# Engineering an antibody Fv against an OmpR/PhoB-type domain

A surface that mixes acidic, basic and nonpolar side chains poses a problem of matching: a binder must cover the nonpolar groups without stranding a buried charge or crowding it with one of the same sign. The largely helical site on the target here, an OmpR/PhoB-type domain-containing protein from Phytohabitans, is such a surface. All structures and outcomes below come from computational prediction, and none has been measured in the laboratory.

Target sequence, possibly one domain of the protein: MLRWLDREVELTRLEHDFLHRLLDAPGQVLTYERLHLEVWGNQHLGRGSDIHSVVRRVRRKLAEVQAAATIHAVRGVGFRLTAA

Starting Fv: VH: QVQLTESGPGLVAPSQSLSITCTVSGFPLTNYNVHWVRQPPGKGLEWLVVIWAFGLISYNSALKSRLSISKDNSKSQVFLKMNSLQTDDTAMYYCARRDALDYWGQGTTLTVSS VL: DIELTQSPATLSVTPGDSVSLSCRASQSVSRILHWYQQKSHESPRLLIKYVSTLESGIPSRFSGSGSGTDFTLSINSVETEDFGMYFCQQSSNFRLTFGGGTKLEIK

Here is the predicted structure of the unmutated complex.
């Protein structure tokens, strides 16, 4: 369950772990390699669990709760989270 | 050169409030979350609360009604308040950075006694 | 809340022995599980983050493994400096819990 102020939305485990990792390092670029190791455990987890699918769903869920945070793609490198 | 330092009253009477401060250096509070963790004498670790870099707060659910946390980013300080103290709140109180908790303060002892 | 159960409560060993410490979660914590060491009169020290990533400055004799609900901290060839308390910690629901600890002591 992601809760921001008085709004909430359910996260899958992978969505939670991804967002948690970004929240712990705001403003820092986390590389594809680091995210795969620390969030995915270097495993293939089946349909819809690739990094880009997870990011798309997390962005949508952050928008649903009107979170003051934005996930930025850093092309060819990874992702970072900043305050809105 | 990352450092966290707790400061608090040491001894407090039951039913009163605890106010303790975590002063940090070597990193900006705008970019790092800070946790409070306590340890009663001879016992394990109990997480209390986190204030996230963006100002969101998550509490230990059992203690939420008694806890409040705030920070001053410009002074590099995080403030913990705990109300309605009892003798079983006697513990070492730590502040720590991130999750994993990669840097810890040395702790400040709180004794709750008449 | 998610409970973490550490076993054994105490391990008595001779320096040079290899040991494994267990941490079991009441429900899956995925890979958000970390290990700490605490020596007498000191603050806890992070050893391993995200199950298996060794923190900078921690000797390579420490390693971590596991996933989901069952996790292990391994120490290959225990040294005298390794005696103390070991705690696991999870934060898979944006709230943290610690295990009760395992005391590693000299036999």
């Amino acid at each position: 369950m992601l809760r921001w102020l008085d709004r909430e939305v359910e996260l899958t485990r992978l969505e939670h772990d991804f967002l948690h990792r970004l929240l712990d390092a705001p403003g820092q670029v986390l590389t594809y390699e680091r995210l795969h190791l620390e969030v995915w455990g270097n495993q293939h987890l089946g349909r819809g669990s690739d990094i880009h699918s997870v990011v798309r769903r997390v962005r949508r869920k952050l928008a649903e709760v009107q979170a003051a945070a934005t996930i930025h793609a850093v092309r060819g490198v990874g992702f970072r989270l900043t305050a809105a | 050169q990352v450092q966290l330092t707790e400061s608090g009253p040491g001894l407090v009477a039951p039913s009163q409030s605890l106010s303790i401060t975590c002063t940090v250096s070597g990193f900006p509070l705008t970019n790092y979350n800070v946790h409070w963790v306590r340890q009663p004498p001879g016992k394990g670790l109990e997480w209390l609360v986190v204030i996230w870099a963006f100002g969101l707060i998550s509490y230990n659910s059992a203690l939420k009604s008694r806890l409040s946390i705030s920070k001053d980013n410009s002074k590099s300080q995080v403030f913990l308040k705990m109300n309605s103290l009892q003798t079983d709140d006697t513990a070492m109180y730590y502040c720590a950075r991130r999750d994993a908790l990669d840097y810890w303060g040395q702790g400040t002892t709180l004794t709750v006694s008449s | 809340d998610i409970e973490l159960t550490q076993s054994p409560a105490t391990l008595s060993v001779t320096p040079g022995d290899s040991v494994s410490l267990s941490c079991r979660a009441s429900q899956s914590v995925s890979r958000i599980l970390h290990w700490y060491q605490q020596k007498s009169h000191e603050s806890p020290r992070l050893l391993i983050k995200y199950v298996s990533t060794l923190e900078s400055g921690i000797p390579s004799r420490f390693s971590g493994s596991g996933s989901g609900t069952d996790f292990t901290l391994s120490i290959n060839s225990v040294e005298t400096e390794d005696f103390g308390m070991y705690f696991c910690q999870q934060s898979s629901n944006f709230r943290l819990t610690f295990g009760g600890g395992t005391k590693l002591e000299i036999k």

The prefixes H: and L: mark the antibody's heavy and light chains, and residues without a prefix belong to the target. Numbering runs sequentially along each chain and follows no antibody scheme. In the starting model, H:Phe54 in CDR-H2 rests among Leu23, Pro26, Leu81, Ala83 and their neighbors, CDR-H3 meets His20 and Asp24, and the light chain reaches from Arg13 to Gly41. Each round is compared with the reference, the best design so far, which is initially the starting Fv.

Round 1. L:Thr53→Ser + L:Ser92→Tyr gives a large predicted gain. In CDR-L2, threonine only grazes Leu37 and Glu38, whereas serine packs against both and hydrogen-bonds to Glu38, perhaps because losing a methyl group lets the hydroxyl approach. In CDR-L3, L:Tyr92 keeps the backbone hydrogen bond to His16 and adds packing against it, as suits an aromatic ring. Elsewhere, L:Ser30 gains a hydrogen bond to Arg13, while H:Phe54 loses contact with Ala69 and Thr82. The two contributions cannot be separated, and both mutations enter the reference.

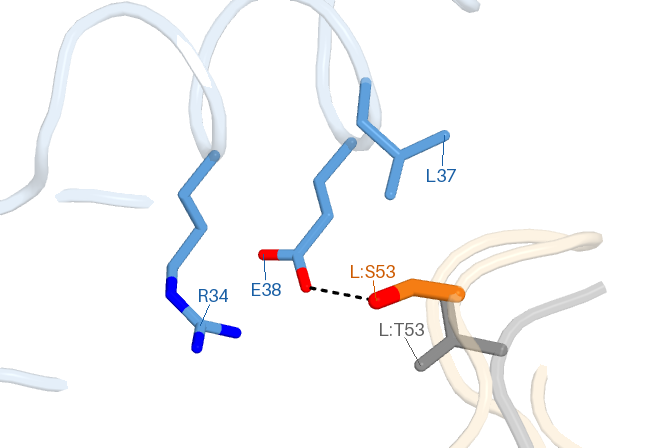
L:Thr53→Ser beside Arg34, Leu37 and Glu38, with the old side chain in gray, the new one in orange and target residues in blue. In every panel, a dashed line is a polar contact in that particular model; the text counts only contacts that most of the models share.

Round 2. H:Asn33→Ser + H:Ala53→Gly is predicted to be strongly deleterious. In the reference, H:Asn33 in CDR-H1 lightly touches Leu23 and Asp24, and H:Ala53 in CDR-H2 just reaches Pro26. The variant cannot be placed reliably on the target, so its contacts are unknown. Such marginal contacts hardly explain the loss, although smaller residues may leave the loops less well supported. The reference stands.

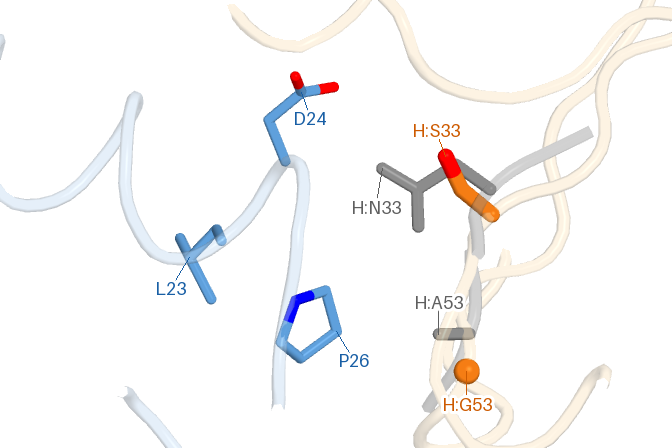
H:Asn33→Ser + H:Ala53→Gly near Leu23, Asp24 and Pro26.

Round 3. H:Asn31→Asp + H:Asp99→Gly is expected to reduce affinity sharply. Position H:31 stays at the fringe, near Pro26. In CDR-H3, glycine preserves the backbone hydrogen bond to Asp24 but gives up the packing that aspartate supplies. New contacts from H:Asn33 to the Leu23 backbone and from H:Leu56 to Trp4 do not compensate. A looser CDR-H3 or the added charge in CDR-H1 could be responsible, and neither mutation is kept.

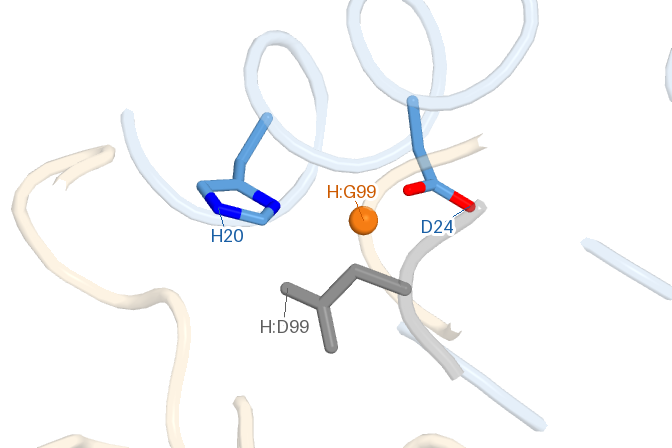
H:Asp99→Gly with His20 and Asp24.

Round 4. L:Ile32→Thr + L:Phe94→Leu is predicted to impair binding. L:Ile32 in CDR-L1 and L:Phe94 in CDR-L3 both lie against His20, and the phenylalanine also covers Leu23. Neither replacement holds a consistent contact, which suggests that reaching this helix takes nonpolar bulk. The original residues remain.

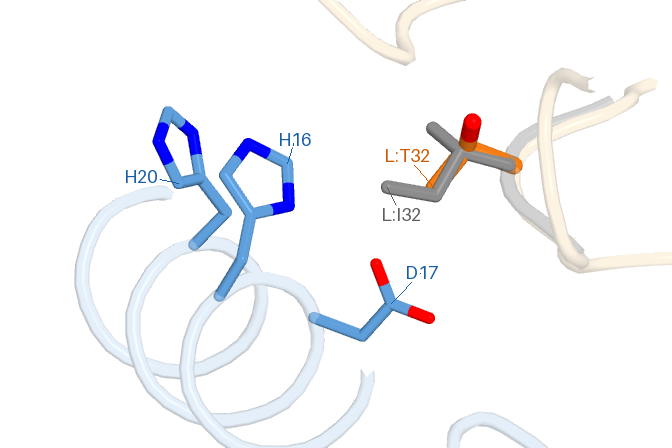
L:Ile32→Thr opposite His16, Asp17 and His20.

Round 5. H:Leu56→Gln + L:Ser53→Thr is predicted to be neutral. In CDR-H2, glutamine brushes Trp4, where leucine has no persistent contact. Restoring threonine at L:53 keeps the packing on Leu37 but removes both the packing and the hydrogen bond with Glu38. Either both effects are small or they cancel. The reference is unchanged.

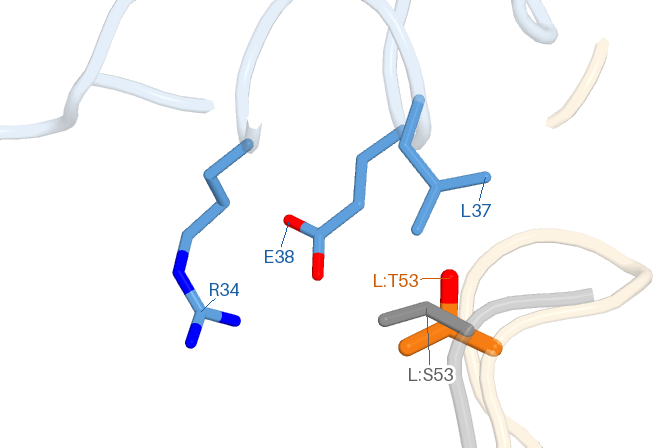
L:Ser53→Thr beside Arg34, Leu37 and Glu38.

Round 6. H:Phe54→Tyr + L:Arg31→Gly is predicted to destabilize the complex severely. In the reference, the phenylalanine sits against Pro26, Leu81 and Ala83, and the CDR-L1 arginine lies on Gly41. The variant yields no trustworthy binding geometry. A hydroxyl might be awkward in the nonpolar patch, or glycine might cost CDR-L1 both contact and rigidity, but this pair alone cannot distinguish the two. Both are discarded.

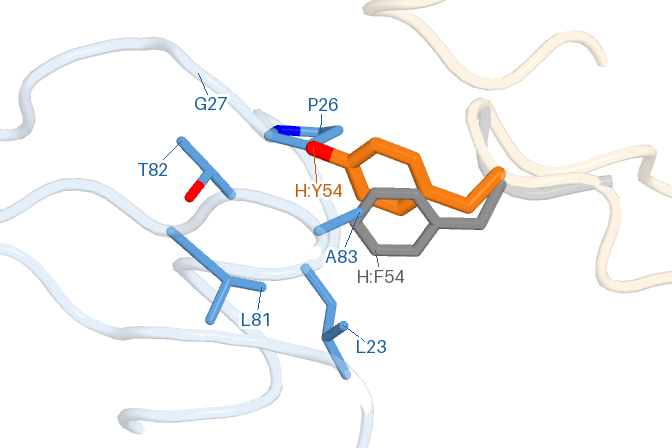
H:Phe54→Tyr, laid onto the reference pose, among Leu23, Pro26, Leu81 and Ala83.

Round 7. H:Asp99→Lys + L:Arg31→Val produces a large predicted loss. The original residues contact Asp24 and Gly41, respectively, and again the variant has no dependable model. Lysine might seem a natural partner for Asp24, but it is long, and the basic Arg21 is also close. Because L:Arg31 is replaced here as in round 6, its removal is an equally plausible cause. The reference stays.

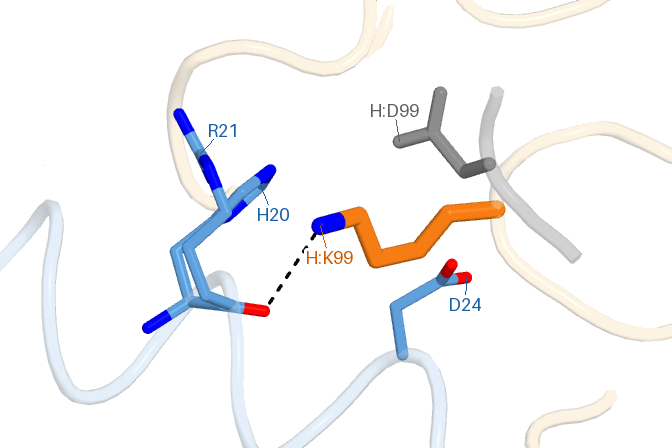
H:Asp99→Lys near His20, Arg21 and Asp24.

Round 8. H:Leu56→Gln + H:Asp99→Asn is expected to enhance affinity. Glutamine again skims Trp4. Asparagine retains the backbone hydrogen bond to Asp24, though not the packing, and new hydrogen bonds join H:Asn33 to the Leu23 backbone and L:Tyr50 to Asp24. A reasonable inference is that the amide relieves repulsion between two carboxylates while preserving side-chain size, although a contribution from glutamine cannot be excluded. Both mutations are carried forward.

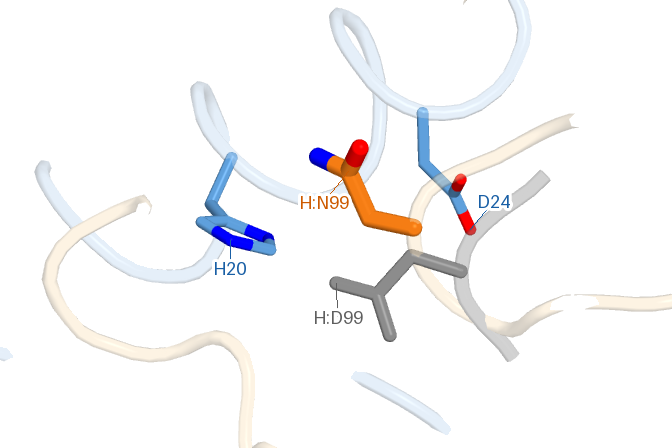
H:Asp99→Asn with His20 and Asp24.

Round 9. L:Arg31→Pro + L:Ser91→Arg is predicted to be deleterious. Proline touches Glu38 and Val39 as well as Gly41, and the new CDR-L3 arginine replaces a backbone hydrogen bond to His20 with side-chain bonding and packing. Some contacts appear elsewhere, but L:Ser30 loses its hold on Arg13 and Asp17, and H:Asn33 its bond to Leu23. Proline may reshape CDR-L1 at its neighbor's expense, so added contacts at a mutated site need not mean a better interface. Neither mutation is retained.

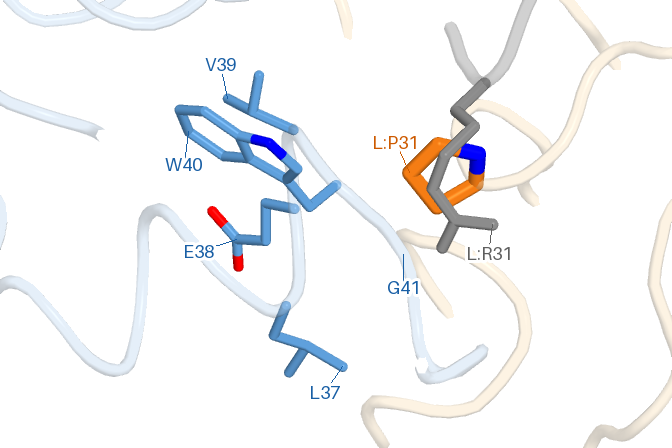
L:Arg31→Pro alongside the target segment from Leu37 to Gly41.

Round 10. H:Asn99→Gly + L:Ser53→Thr brings a predicted loss. The backbone hydrogen bond from H:99 to Asp24 survives. Threonine keeps only Leu37, whereas serine in this reference also packs against Glu38 and hydrogen-bonds to it and to Arg34. Those missing bonds may matter, as may the flexibility of glycine, already suspected in round 3. The reference holds.

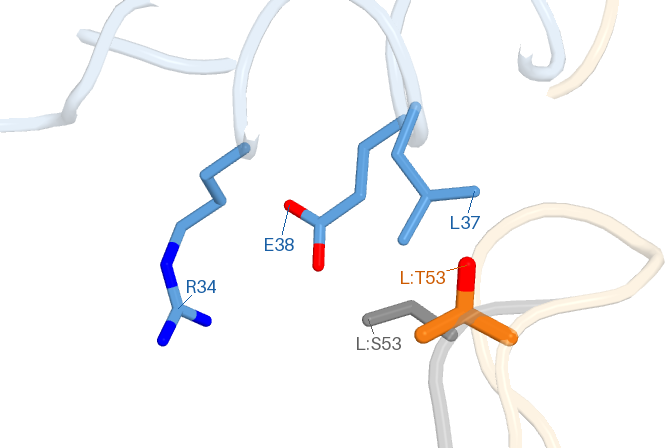
L:Ser53→Thr facing Arg34, Leu37 and Glu38.

Round 11. H:Phe54→Tyr + L:Ser91→Leu leaves predicted binding about the same. Tyrosine covers Pro26, Leu81 and Ala83 just as phenylalanine does. L:Leu91 loses the backbone hydrogen bond to His20, but L:Tyr92 acquires one, which may compensate. The apparent tolerance of tyrosine points toward L:Arg31→Gly as the greater liability in round 6, although the backgrounds differ. The pair is not adopted.

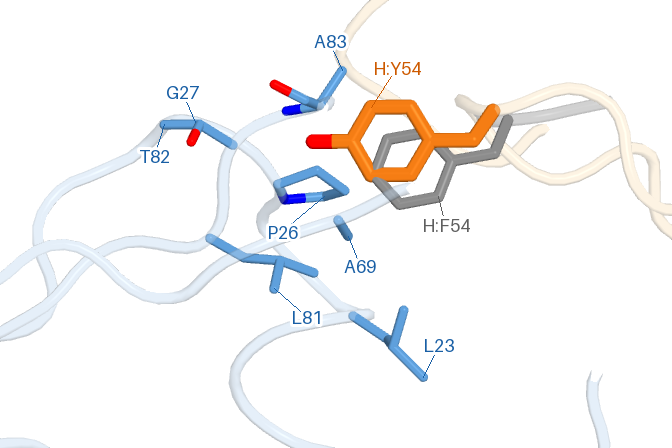
H:Phe54→Tyr among Leu23, Pro26, Leu81 and Ala83.

Round 12. H:Leu101→Ile + L:Asn93→Asp is predicted to be beneficial. Neither position, in CDR-H3 and CDR-L3 respectively, has a lasting target contact before or after mutation. The one addition is packing of H:Asn99 against Asp24, so the contacts explain little. Effects on loop shape or longer-range electrostatics are possible. Both mutations join the reference.

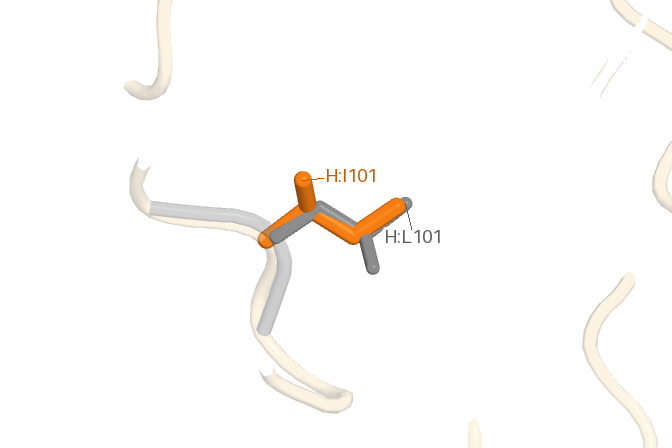
H:Leu101→Ile, with no target residue near enough to be shown.

Round 13. H:Asn99→Tyr + L:Tyr50→Phe is predicted to impair binding greatly. H:Tyr99 keeps the contacts with Asp24 and adds packing on His20. In CDR-L2, L:Phe50 still lies against Arg21 and Glu38 but lacks the hydroxyl that bonds to Asp24. L:Arg31 also loses a hydrogen bond to the Leu37 backbone. Despite extra packing from CDR-H2, crowding Asp24 with a ring while removing one of its polar partners is probably costly. Both mutations are dropped.

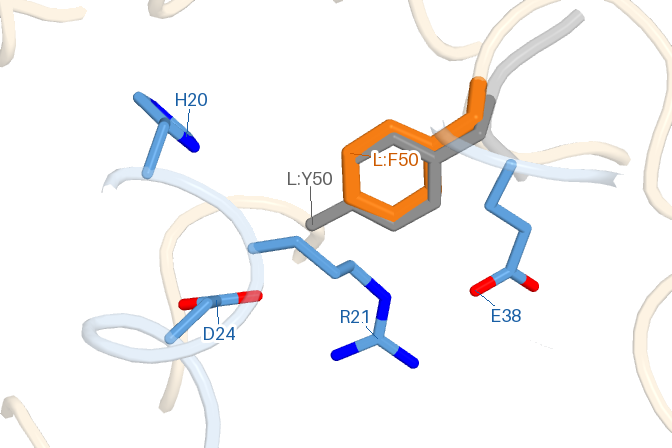
L:Tyr50→Phe with His20, Arg21, Asp24 and Glu38.

Round 14. For H:Phe54→Leu + L:Ser91→Met, the predicted effect is neutral. Phenylalanine here spans Trp4, Leu23, Pro26, Leu81 and Ala83, whereas leucine reaches only Ala83. Methionine keeps the backbone bond to His20 and trades serine's side-chain hydrogen bond for packing. Meanwhile, H:Arg98 forms a salt bridge with Asp24, and L:Phe94 reaches His16. These additions may offset the lost ring. The reference is retained.

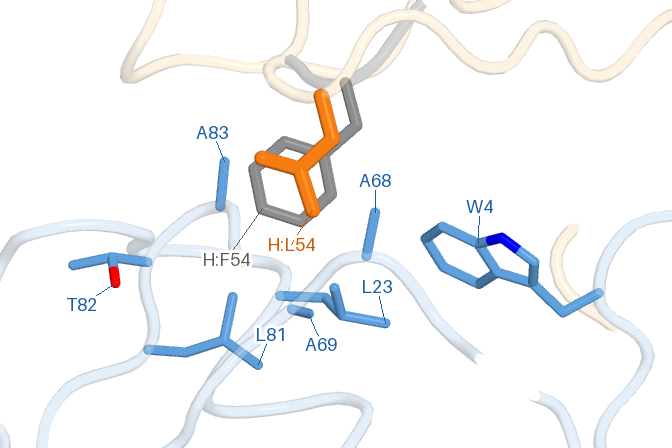
H:Phe54→Leu among Trp4, Leu23, Leu81 and Ala83.

Round 15. L:Ser53→Thr + L:Arg95→Pro is expected to reduce affinity substantially. This time threonine maintains the Glu38 contacts and loses Leu37. Position L:95 makes no regular target contact as either residue, yet the adjacent L:Phe94 comes away from His20. Since L:Ser53→Thr is part of a neutral pair in round 5, distortion of CDR-L3 by proline is the likelier cause, though it is not isolated. Neither mutation is kept.

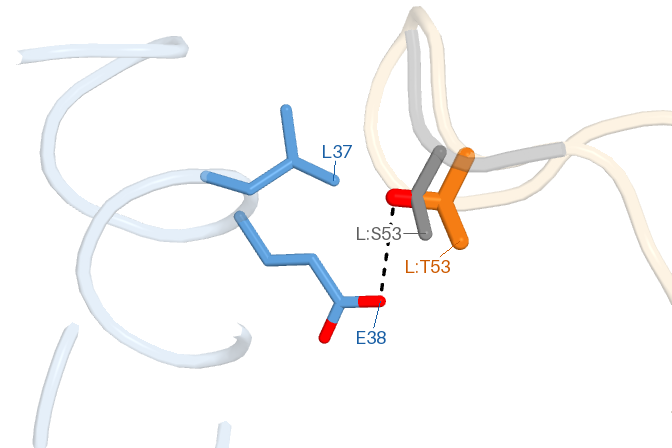
L:Ser53→Thr next to Leu37 and Glu38.

The best design overall is the reference from round 12, which carries H:Leu56→Gln + H:Asp99→Asn + H:Leu101→Ile + L:Thr53→Ser + L:Ser92→Tyr + L:Asn93→Asp. It shows a large predicted gain over the starting Fv, and its interface is modelled with confidence.

Final Fv: VH: QVQLTESGPGLVAPSQSLSITCTVSGFPLTNYNVHWVRQPPGKGLEWLVVIWAFGQISYNSALKSRLSISKDNSKSQVFLKMNSLQTDDTAMYYCARRNAIDYWGQGTTLTVSS VL: DIELTQSPATLSVTPGDSVSLSCRASQSVSRILHWYQQKSHESPRLLIKYVSSLESGIPSRFSGSGSGTDFTLSINSVETEDFGMYFCQQSYDFRLTFGGGTKLEIK

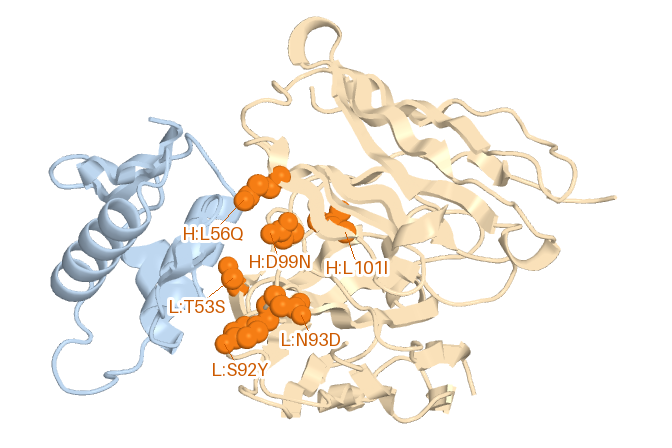
The whole final complex, with the target in pale blue, the binder in pale orange and side chains that differ from the start as orange spheres.

The predictions favor a binder that gives the target's acidic residues neutral hydrogen-bonding partners. Asp24 is served by the hydroxyl of L:Tyr50 and the backbones of H:Asn99 and H:Ala100, Glu38 by the small L:Ser53, and Asp17 by L:Ser30. Around these bonds they favor bulky packing groups: L:Ile32, L:Tyr92 and L:Phe94 along His16, His20 and Leu23, and H:Phe54 on the patch around Pro26, Leu81 and Ala83. Positions H:54 and L:91 tolerate some variation, at least when changed together.

Because every mutation is tested in a pair, preferences at single positions remain inferences. With that limit, the predictions argue against glycine, lysine or tyrosine at H:99, against removing the L:Tyr50 hydroxyl, and against replacing L:Arg31, which meets Leu37 and Gly41. They also disfavor shrinking L:Ile32 and L:Phe94 together, and every variant that introduces glycine or proline into a binding loop is a predicted loss.